Researcher: Which surface of the target does the binder cover?

Modeller: A mostly helical patch on an O-methyltransferase from Paenibacillaceae, possibly a single domain of the enzyme. Charged and hydrophobic side chains line one face of a helix, with a strand alongside. All structures and binding outcomes here are predictions from modelled interfaces, not measurements.

Researcher: The target sequence is MNPIPNPHPMPLSRQLDLVFREIRDELSAVSSGTLFIHIRNNTIGKFGIRHLPIIPKNGKIIPDSSPGLSQRHQDAFRLMVIEALKHRRGWTHGEIQIDFRLKQNVLHASIVFESNYNLANLLHTGKT

The starting binder, a nanobody, is EVQLQESGGGLVQAGGSLRLSCAASGRTSDIATMGWFRQAPGKEREFVAEIIFRFDKTYYADSVKGRFTISRDNAKNTVYLQMNSLKPEDTAVYYCAARGISPFEYQYWGQGTQVTVSS

Predicted structure:
Amino acid sequence: MNPIPNPHPMPLSRQLDLVFREIRDELSAVSSGTLFIHIRNNTIGKFGIRHLPIIPKNGKIIPDSSPGLSQRHQDAFRLMVIEALKHRRGWTHGEIQIDFRLKQNVLHASIVFESNYNLANLLHTGKT
Amino acid sequence: EVQLQESGGGLVQAGGSLRLSCAASGRTSDIATMGWFRQAPGKEREFVAEIIFRFDKTYYADSVKGRFTISRDNAKNTVYLQMNSLKPEDTAVYYCAARGISPFEYQYWGQGTQVTVSS
């Protein structure tokens, strides 16, 4: 008989550490964008960076030469997201979207929460 | 409000050491990060070092890496800057600074303490 494993996943704040480690190089190459983090059953699933649109000018695409987020910027960003998780209100499924912009070595960010519900789950749990 | 008070500045010979202290008082629960900046006459204020409290993580300007160490005394809401192998170009007014979580910019500043490194 196999022992029953501990059912507790690591806390979301520790899961965010893994997220920021994975996207470290990508964040260091961009100065703005949207970090999205999908949460299912209090576990982070899909995550990534939504990049700004590329708009050609005069028939050319000009590369962005702006410096990206340093490790110092990324740690401040991670701290902000960890603290924002304290404002999540009881939902277990949803998304966090963080628009960020580095301007004059100052990181600006805004955070949006989206909670999700699945009617099919309600119908299954409501069966007698 | 948060108030910051620096101490420990002075005159020191090149190659010497000095330890700055910064004590925070007031609404210290609002502080998430503390750091040190410096300003030489006629120059813009520049970043020296910082410590992020939650992660116990430190960052340094390239010009001071390996010579300066920032540390924190959690019990006293105090940060320190240990400055070793001082050079004449380290001469400046050193400012303690603090910030919260939401803005990245430092919002609270001390009055500054003079550090002078003589040859």

Numbering runs sequentially along each chain, not by an antibody scheme. How do the two meet?

Modeller: The binder's framework residue F47 and CDR2 residue E50 lie against target R72. Further along CDR2, I52, K57 and Y59 gather around target D75, while R54 and F55 reach target L79. From CDR3, I101 touches target L79, M80 and E83, F104 touches target A76 and L107, and E105 touches target V106. The starting binder is the first running best.

Researcher: Is the F55W/Y59V/S102T design predicted to bind more strongly than the running best?

Modeller: No, more weakly, and it has no reliable pose. Binder F55 normally rests on target D75, R78, L79 and I82. Binder Y59 hydrogen-bonds to target D75 and the Q71 backbone, which valine's side chain cannot do, while S102 only grazes target M80. With three edits together, none can be singled out.

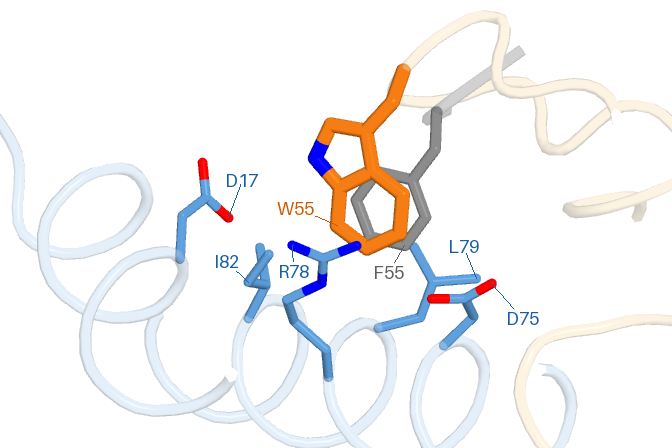
F55W near target D75, R78, L79 and I82, with the old side chain gray, the new one orange and target residues blue. Each close-up shows one of several predicted models, with close polar atoms joined by dashes; the discussion ignores those that don't recur across predictions.

Researcher: Is the S102F design a stronger or weaker binder in the model?

Modeller: Stronger. Where the CDR3 serine just brushed target M80, phenylalanine packs against both M80 and A109. The ring probably covers hydrophobic surface that the small polar side chain left open. S102F joins the running best.

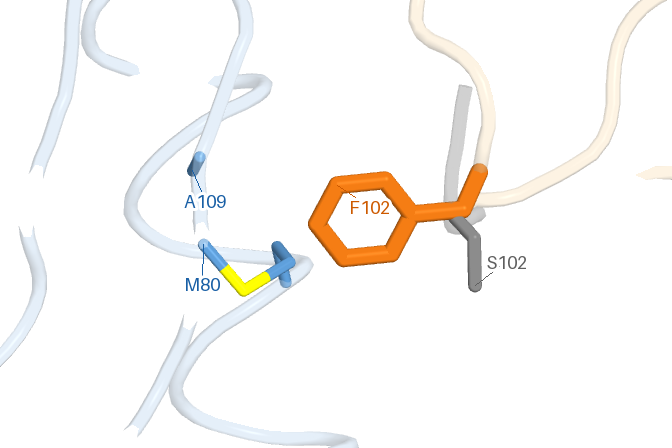
S102F with target M80 and A109.

Researcher: True or false: F55Y would cost the binder some of its predicted binding.

Modeller: True, a great deal is lost, and no dependable pose emerges. The edit adds only a hydroxyl to the ring lying among target D75, R78, L79 and I82. That suggests a snug site with little tolerance for extra length or polarity.

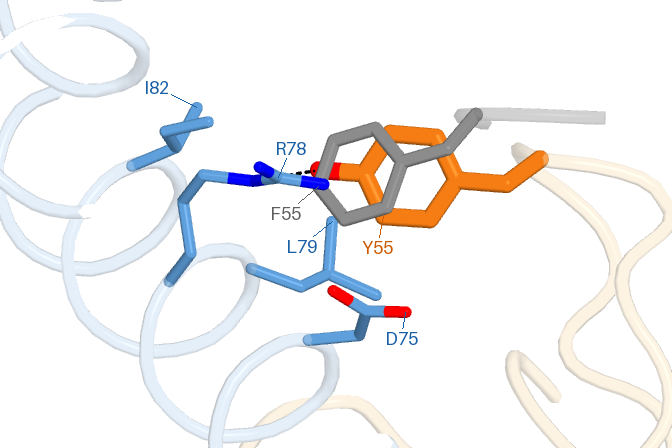
F55Y with target D75, R78, L79 and I82.

Researcher: Predict the consequence of F104D for target engagement.

Modeller: Probably no change. The CDR3 ring sits on target A76, M80 and L107, whereas aspartate only skims target V106, L107 and H108. Binder I101 also loses target L79 and M80. However, binder P103 settles onto target M80 and L107, and binder R54 forms a salt bridge with target E83, which may compensate. The running best keeps F104.

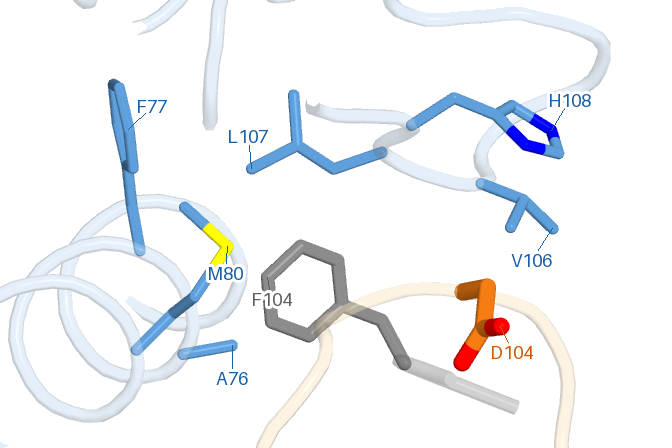
F104D with target A76, M80, V106, L107 and H108.

Researcher: Does I52T/F104W/Y106N weaken predicted binding?

Modeller: Yes, greatly, and the model cannot place this design with confidence. It makes the binder's contact with target D75 smaller and more polar at 52, enlarges the ring facing target A76, M80 and L107, and removes a tyrosine that grazes target R72. Their separate effects are unknown.

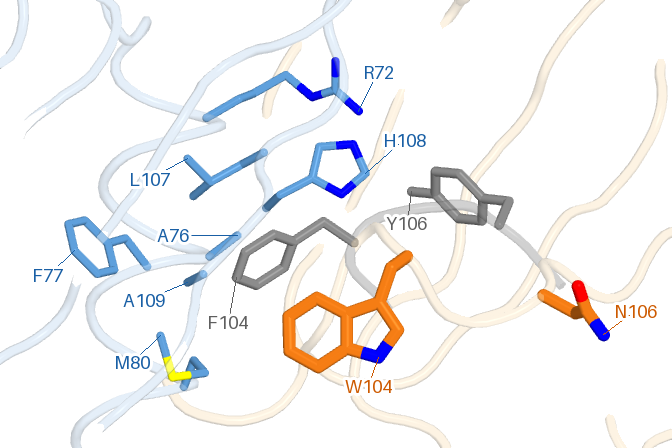
F104W and Y106N laid onto the earlier design's pose, near target R72, A76, M80 and L107.

Researcher: Is the Y59L design expected to outbind the running best?

Modeller: No, it is far weaker, with no trustworthy pose. Binder Y59 lies against target Q71, R72 and D75, hydrogen-bonding to D75 and the Q71 backbone. Leucine offers bulk but no hydrogen-bonding group, which probably suits this polar patch poorly.

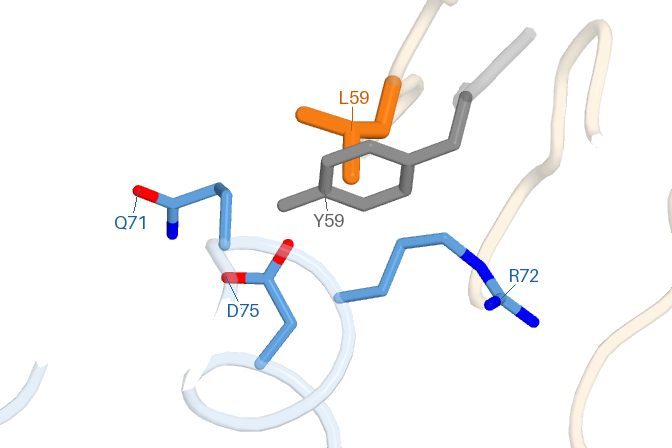
Y59L with target Q71, R72 and D75.

Researcher: Does the F55S design come out stronger or weaker?

Modeller: Far weaker by prediction, and its pose is uncertain. Serine is too small to replace the ring's packing on target R78, L79 and I82. Since tyrosine also fares badly, the site appears to favor both the size and the nonpolar character of phenylalanine.

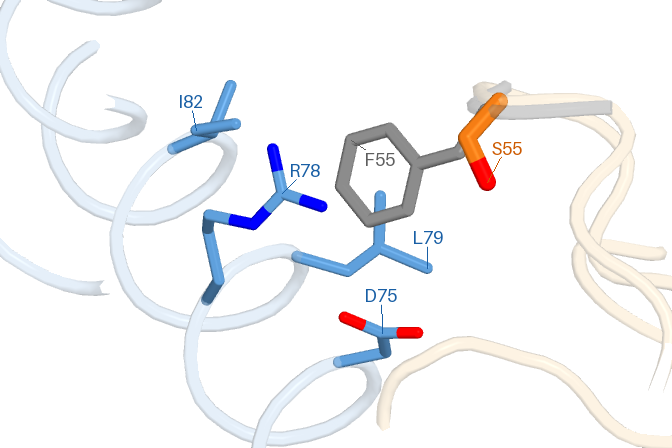
F55S laid onto the earlier design's pose, beside target D75, R78, L79 and I82.

Researcher: True or false: E50D would reduce modelled binding.

Modeller: False; it gains binding. The shorter acid keeps both the packing and the salt bridge with target R72. Binder K57 now packs on target D75, and binder R99 no longer sits close to the like charge of R72, although Y59 loses its packing on target Q71. The gain may come from these surrounding shifts. E50D is carried forward.

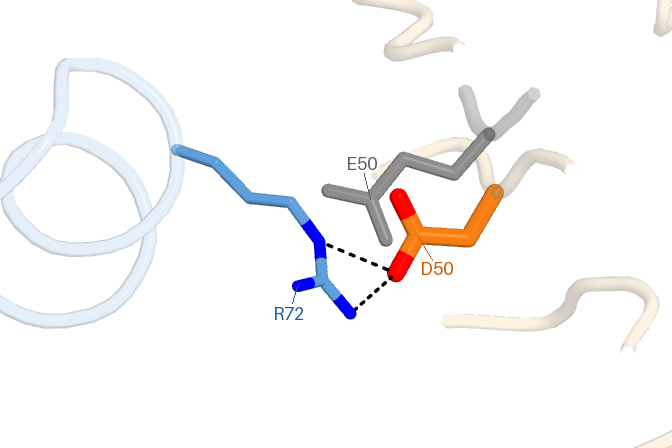
E50D with target R72.

Researcher: What should F104L do to target engagement?

Modeller: Probably nothing overall. Leucine retains target M80 and L107 but gives up the ring's contacts with target A76 and F77. Binder R54 pairs with target E83 and binder E105 reaches target H108, while K57 loses its packing on target D75. Together with the aspartate result, this suggests that 104 need not be aromatic. The running best is unchanged.

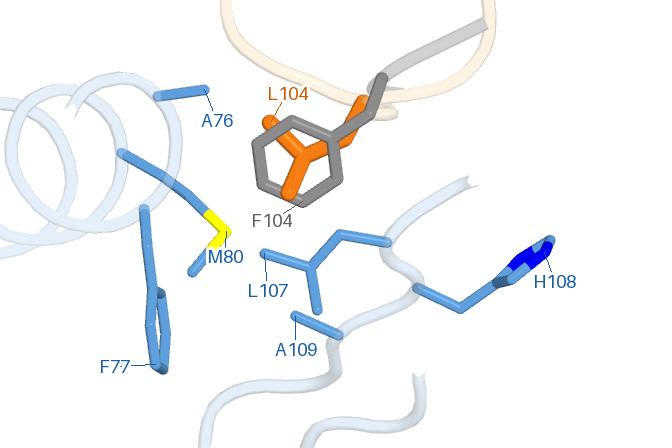
F104L with target A76, F77, M80 and L107.

Researcher: Does I101L weaken binding in the model?

Modeller: Yes, it does. Leucine still touches target L79 and E83 but loses M80, and binder F55 slips off target D75. A new salt bridge from binder R54 to target E83 apparently does not make up for this. The two side chains are the same size, so shape may matter here. I101 stays.

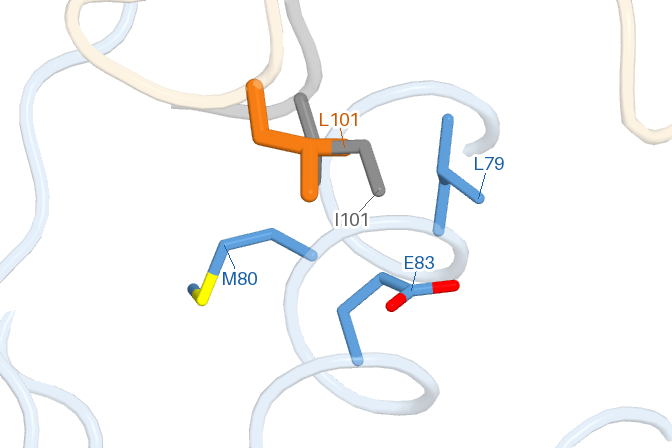
I101L with target L79, M80 and E83.

Researcher: Is the D50E/K57Y design a stronger binder than the running best?

Modeller: No, it is predicted to be far weaker and lacks a credible pose. Glutamate at 50 pairs with target R72 in earlier designs, whereas tyrosine at 57 cannot keep the lysine's salt bridge to target D75. That makes K57Y the likelier cause, though it is not tested alone.

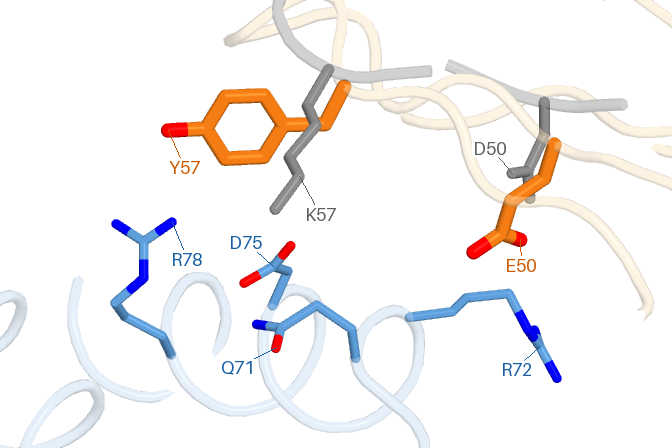
K57Y and D50E with target Q71, R72, D75 and R78.

Researcher: Is D50T/E105L expected to be stronger or weaker?

Modeller: Much weaker, with no settled pose. Threonine removes the charge that pairs with target R72, and leucine replaces the CDR3 glutamate resting on target V106. Losing the salt bridge is a plausible cause, but either edit could contribute.

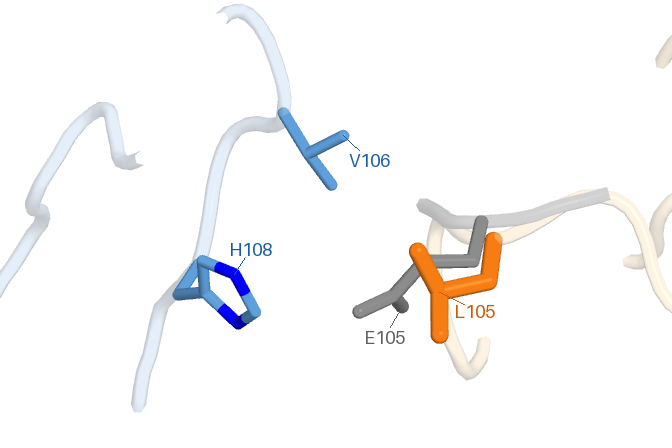
E105L laid onto the earlier design's pose, near target V106 and H108.

Researcher: True or false: T33V/I101S/P103I would cost some predicted binding.

Modeller: False; binding improves. In CDR1, V33 lightly touches target L79, where threonine had no steady contact. Binder S101 keeps target L79 and E83 but loses M80, and 103 has no lasting contact before or after. Binder R54 gains target I82, while D50 stops packing on target R72 but keeps its salt bridge. These contacts do not clearly explain the gain or credit any one edit. All three enter the running best.

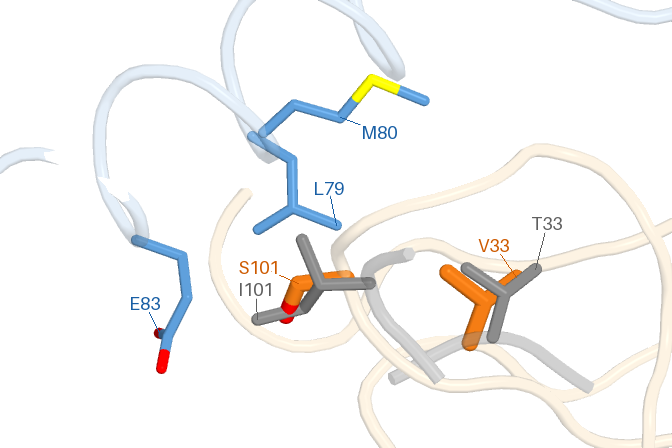
I101S and T33V with target L79, M80 and E83.

Researcher: Predict the consequence of S101N for target engagement.

Modeller: Probably much weaker engagement. Asparagine touches target L79 and E83 just as serine does, and binder F102 even gains target I111, so the contacts do not account for the drop. As with leucine, shape may be the issue. S101 is kept.

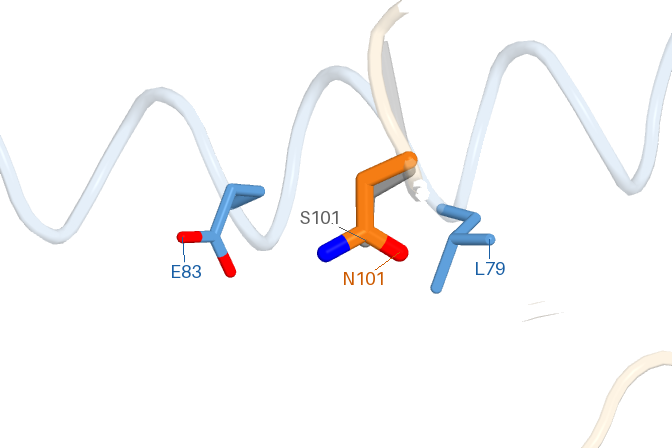
S101N with target L79 and E83.

Researcher: Does R54K weaken binding?

Modeller: No, predicted binding looks unaffected. Lysine lies on target L79 and I82 as arginine does, although its charge comes close to target K86. Either long side chain seems able to supply the packing. The running best retains R54.

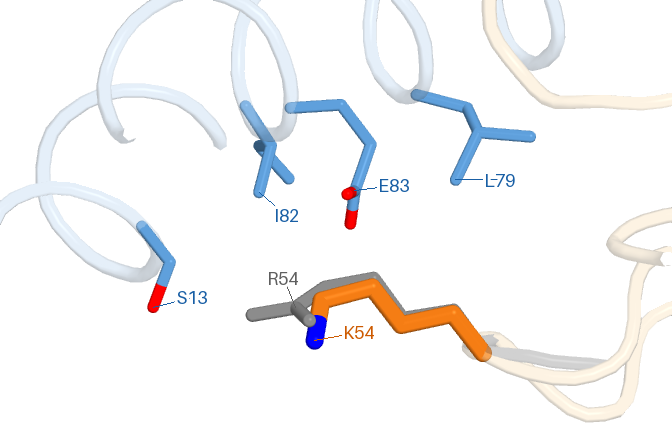
R54K with target L79, I82 and E83.

Researcher: Is the D50N/Y59D design stronger than the running best in the model?

Modeller: No, far weaker, and it cannot be positioned reliably. Asparagine at 50 forfeits the salt bridge to target R72. Aspartate at 59 puts a negative charge where tyrosine hydrogen-bonded to the negative target D75. Both look electrostatically unfavorable, but their shares cannot be separated.

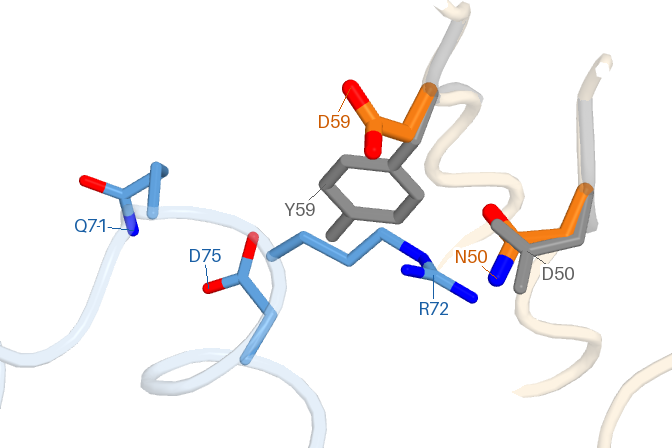
Y59D and D50N laid onto the earlier design's pose, with target Q71, R72 and D75.

Researcher: Is the Y106D design a stronger or weaker binder?

Modeller: Weaker, by prediction. The binder's tyrosine only grazes target R72, and aspartate makes no steady contact. Elsewhere, binder R54, K57 and F104 lose packing on target I82, D75 and A76 respectively, while I52, F102 and I103 gain target A76, I111 and M80. The tyrosine may act indirectly by supporting the CDR3 conformation, and it stays.

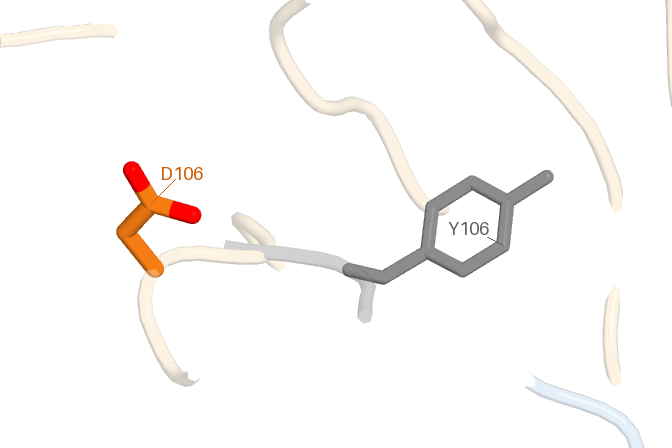
Y106D with the old binder laid onto the new pose and no target residue close enough to be drawn.

Researcher: True or false: D50E/Y59N would lose some modelled binding.

Modeller: False; it gains. Binder E50 keeps the salt bridge to target R72 and packs against it too. Binder N59 preserves the hydrogen bond to target D75 and the contact with R72, though both it and F55 stop packing on D75. A neutral amide can evidently take over the tyrosine's hydrogen bond. Neither edit earns the credit alone, especially since aspartate was favored at 50 in an earlier setting. Both are carried forward.

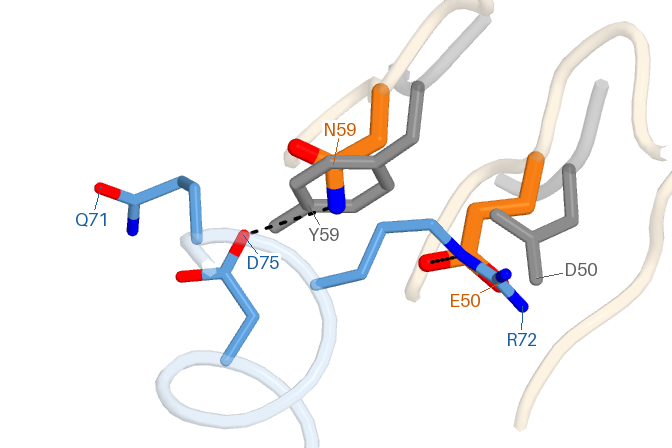
Y59N and D50E with target Q71, R72 and D75.

Researcher: Which design is best overall?

Modeller: The one carrying T33V/Y59N/I101S/S102F/P103I, with glutamate restored at 50. It is predicted to bind far better than the starting nanobody, with a confidently modelled interface.

Its sequence is EVQLQESGGGLVQAGGSLRLSCAASGRTSDIAVMGWFRQAPGKEREFVAEIIFRFDKTNYADSVKGRFTISRDNAKNTVYLQMNSLKPEDTAVYYCAARGSFIFEYQYWGQGTQVTVSS

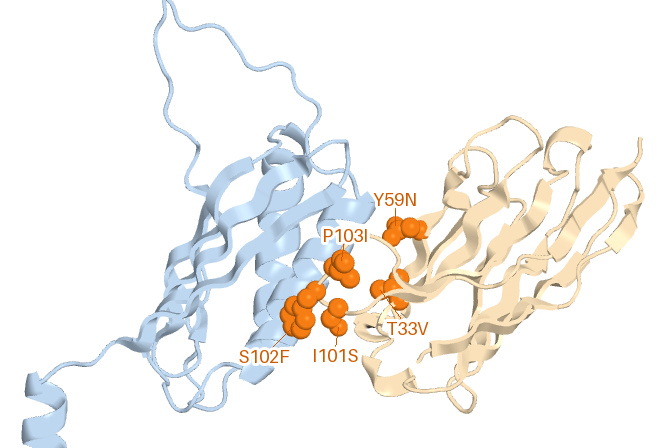
The whole final complex, with the target pale blue, the binder pale orange and side chains that differ from the start as orange spheres.

Researcher: What does this target want from a binder?

Modeller: The predictions favor charge and hydrogen-bond partners at one end of the helix. Target R72 suits an acid at binder 50, with F47 alongside. Target D75 suits lysine at 57 and a neutral hydrogen-bond donor, asparagine or tyrosine, at 59. Further along, they favor phenylalanine at binder 55 against target R78, L79 and I82, and another at 102 against target M80, E83 and A84.

Binder 54 accepts arginine or lysine, and 104 tolerates leucine or aspartate. Serine at 101 does well in the company of V33 and I103. The single edits to avoid are tyrosine or serine at 55, leucine at 59, leucine or asparagine at 101, and aspartate at binder 106. The predictions also argue against removing the charge at 50 or 57, or placing an acid at 59, although that evidence comes only from combined edits.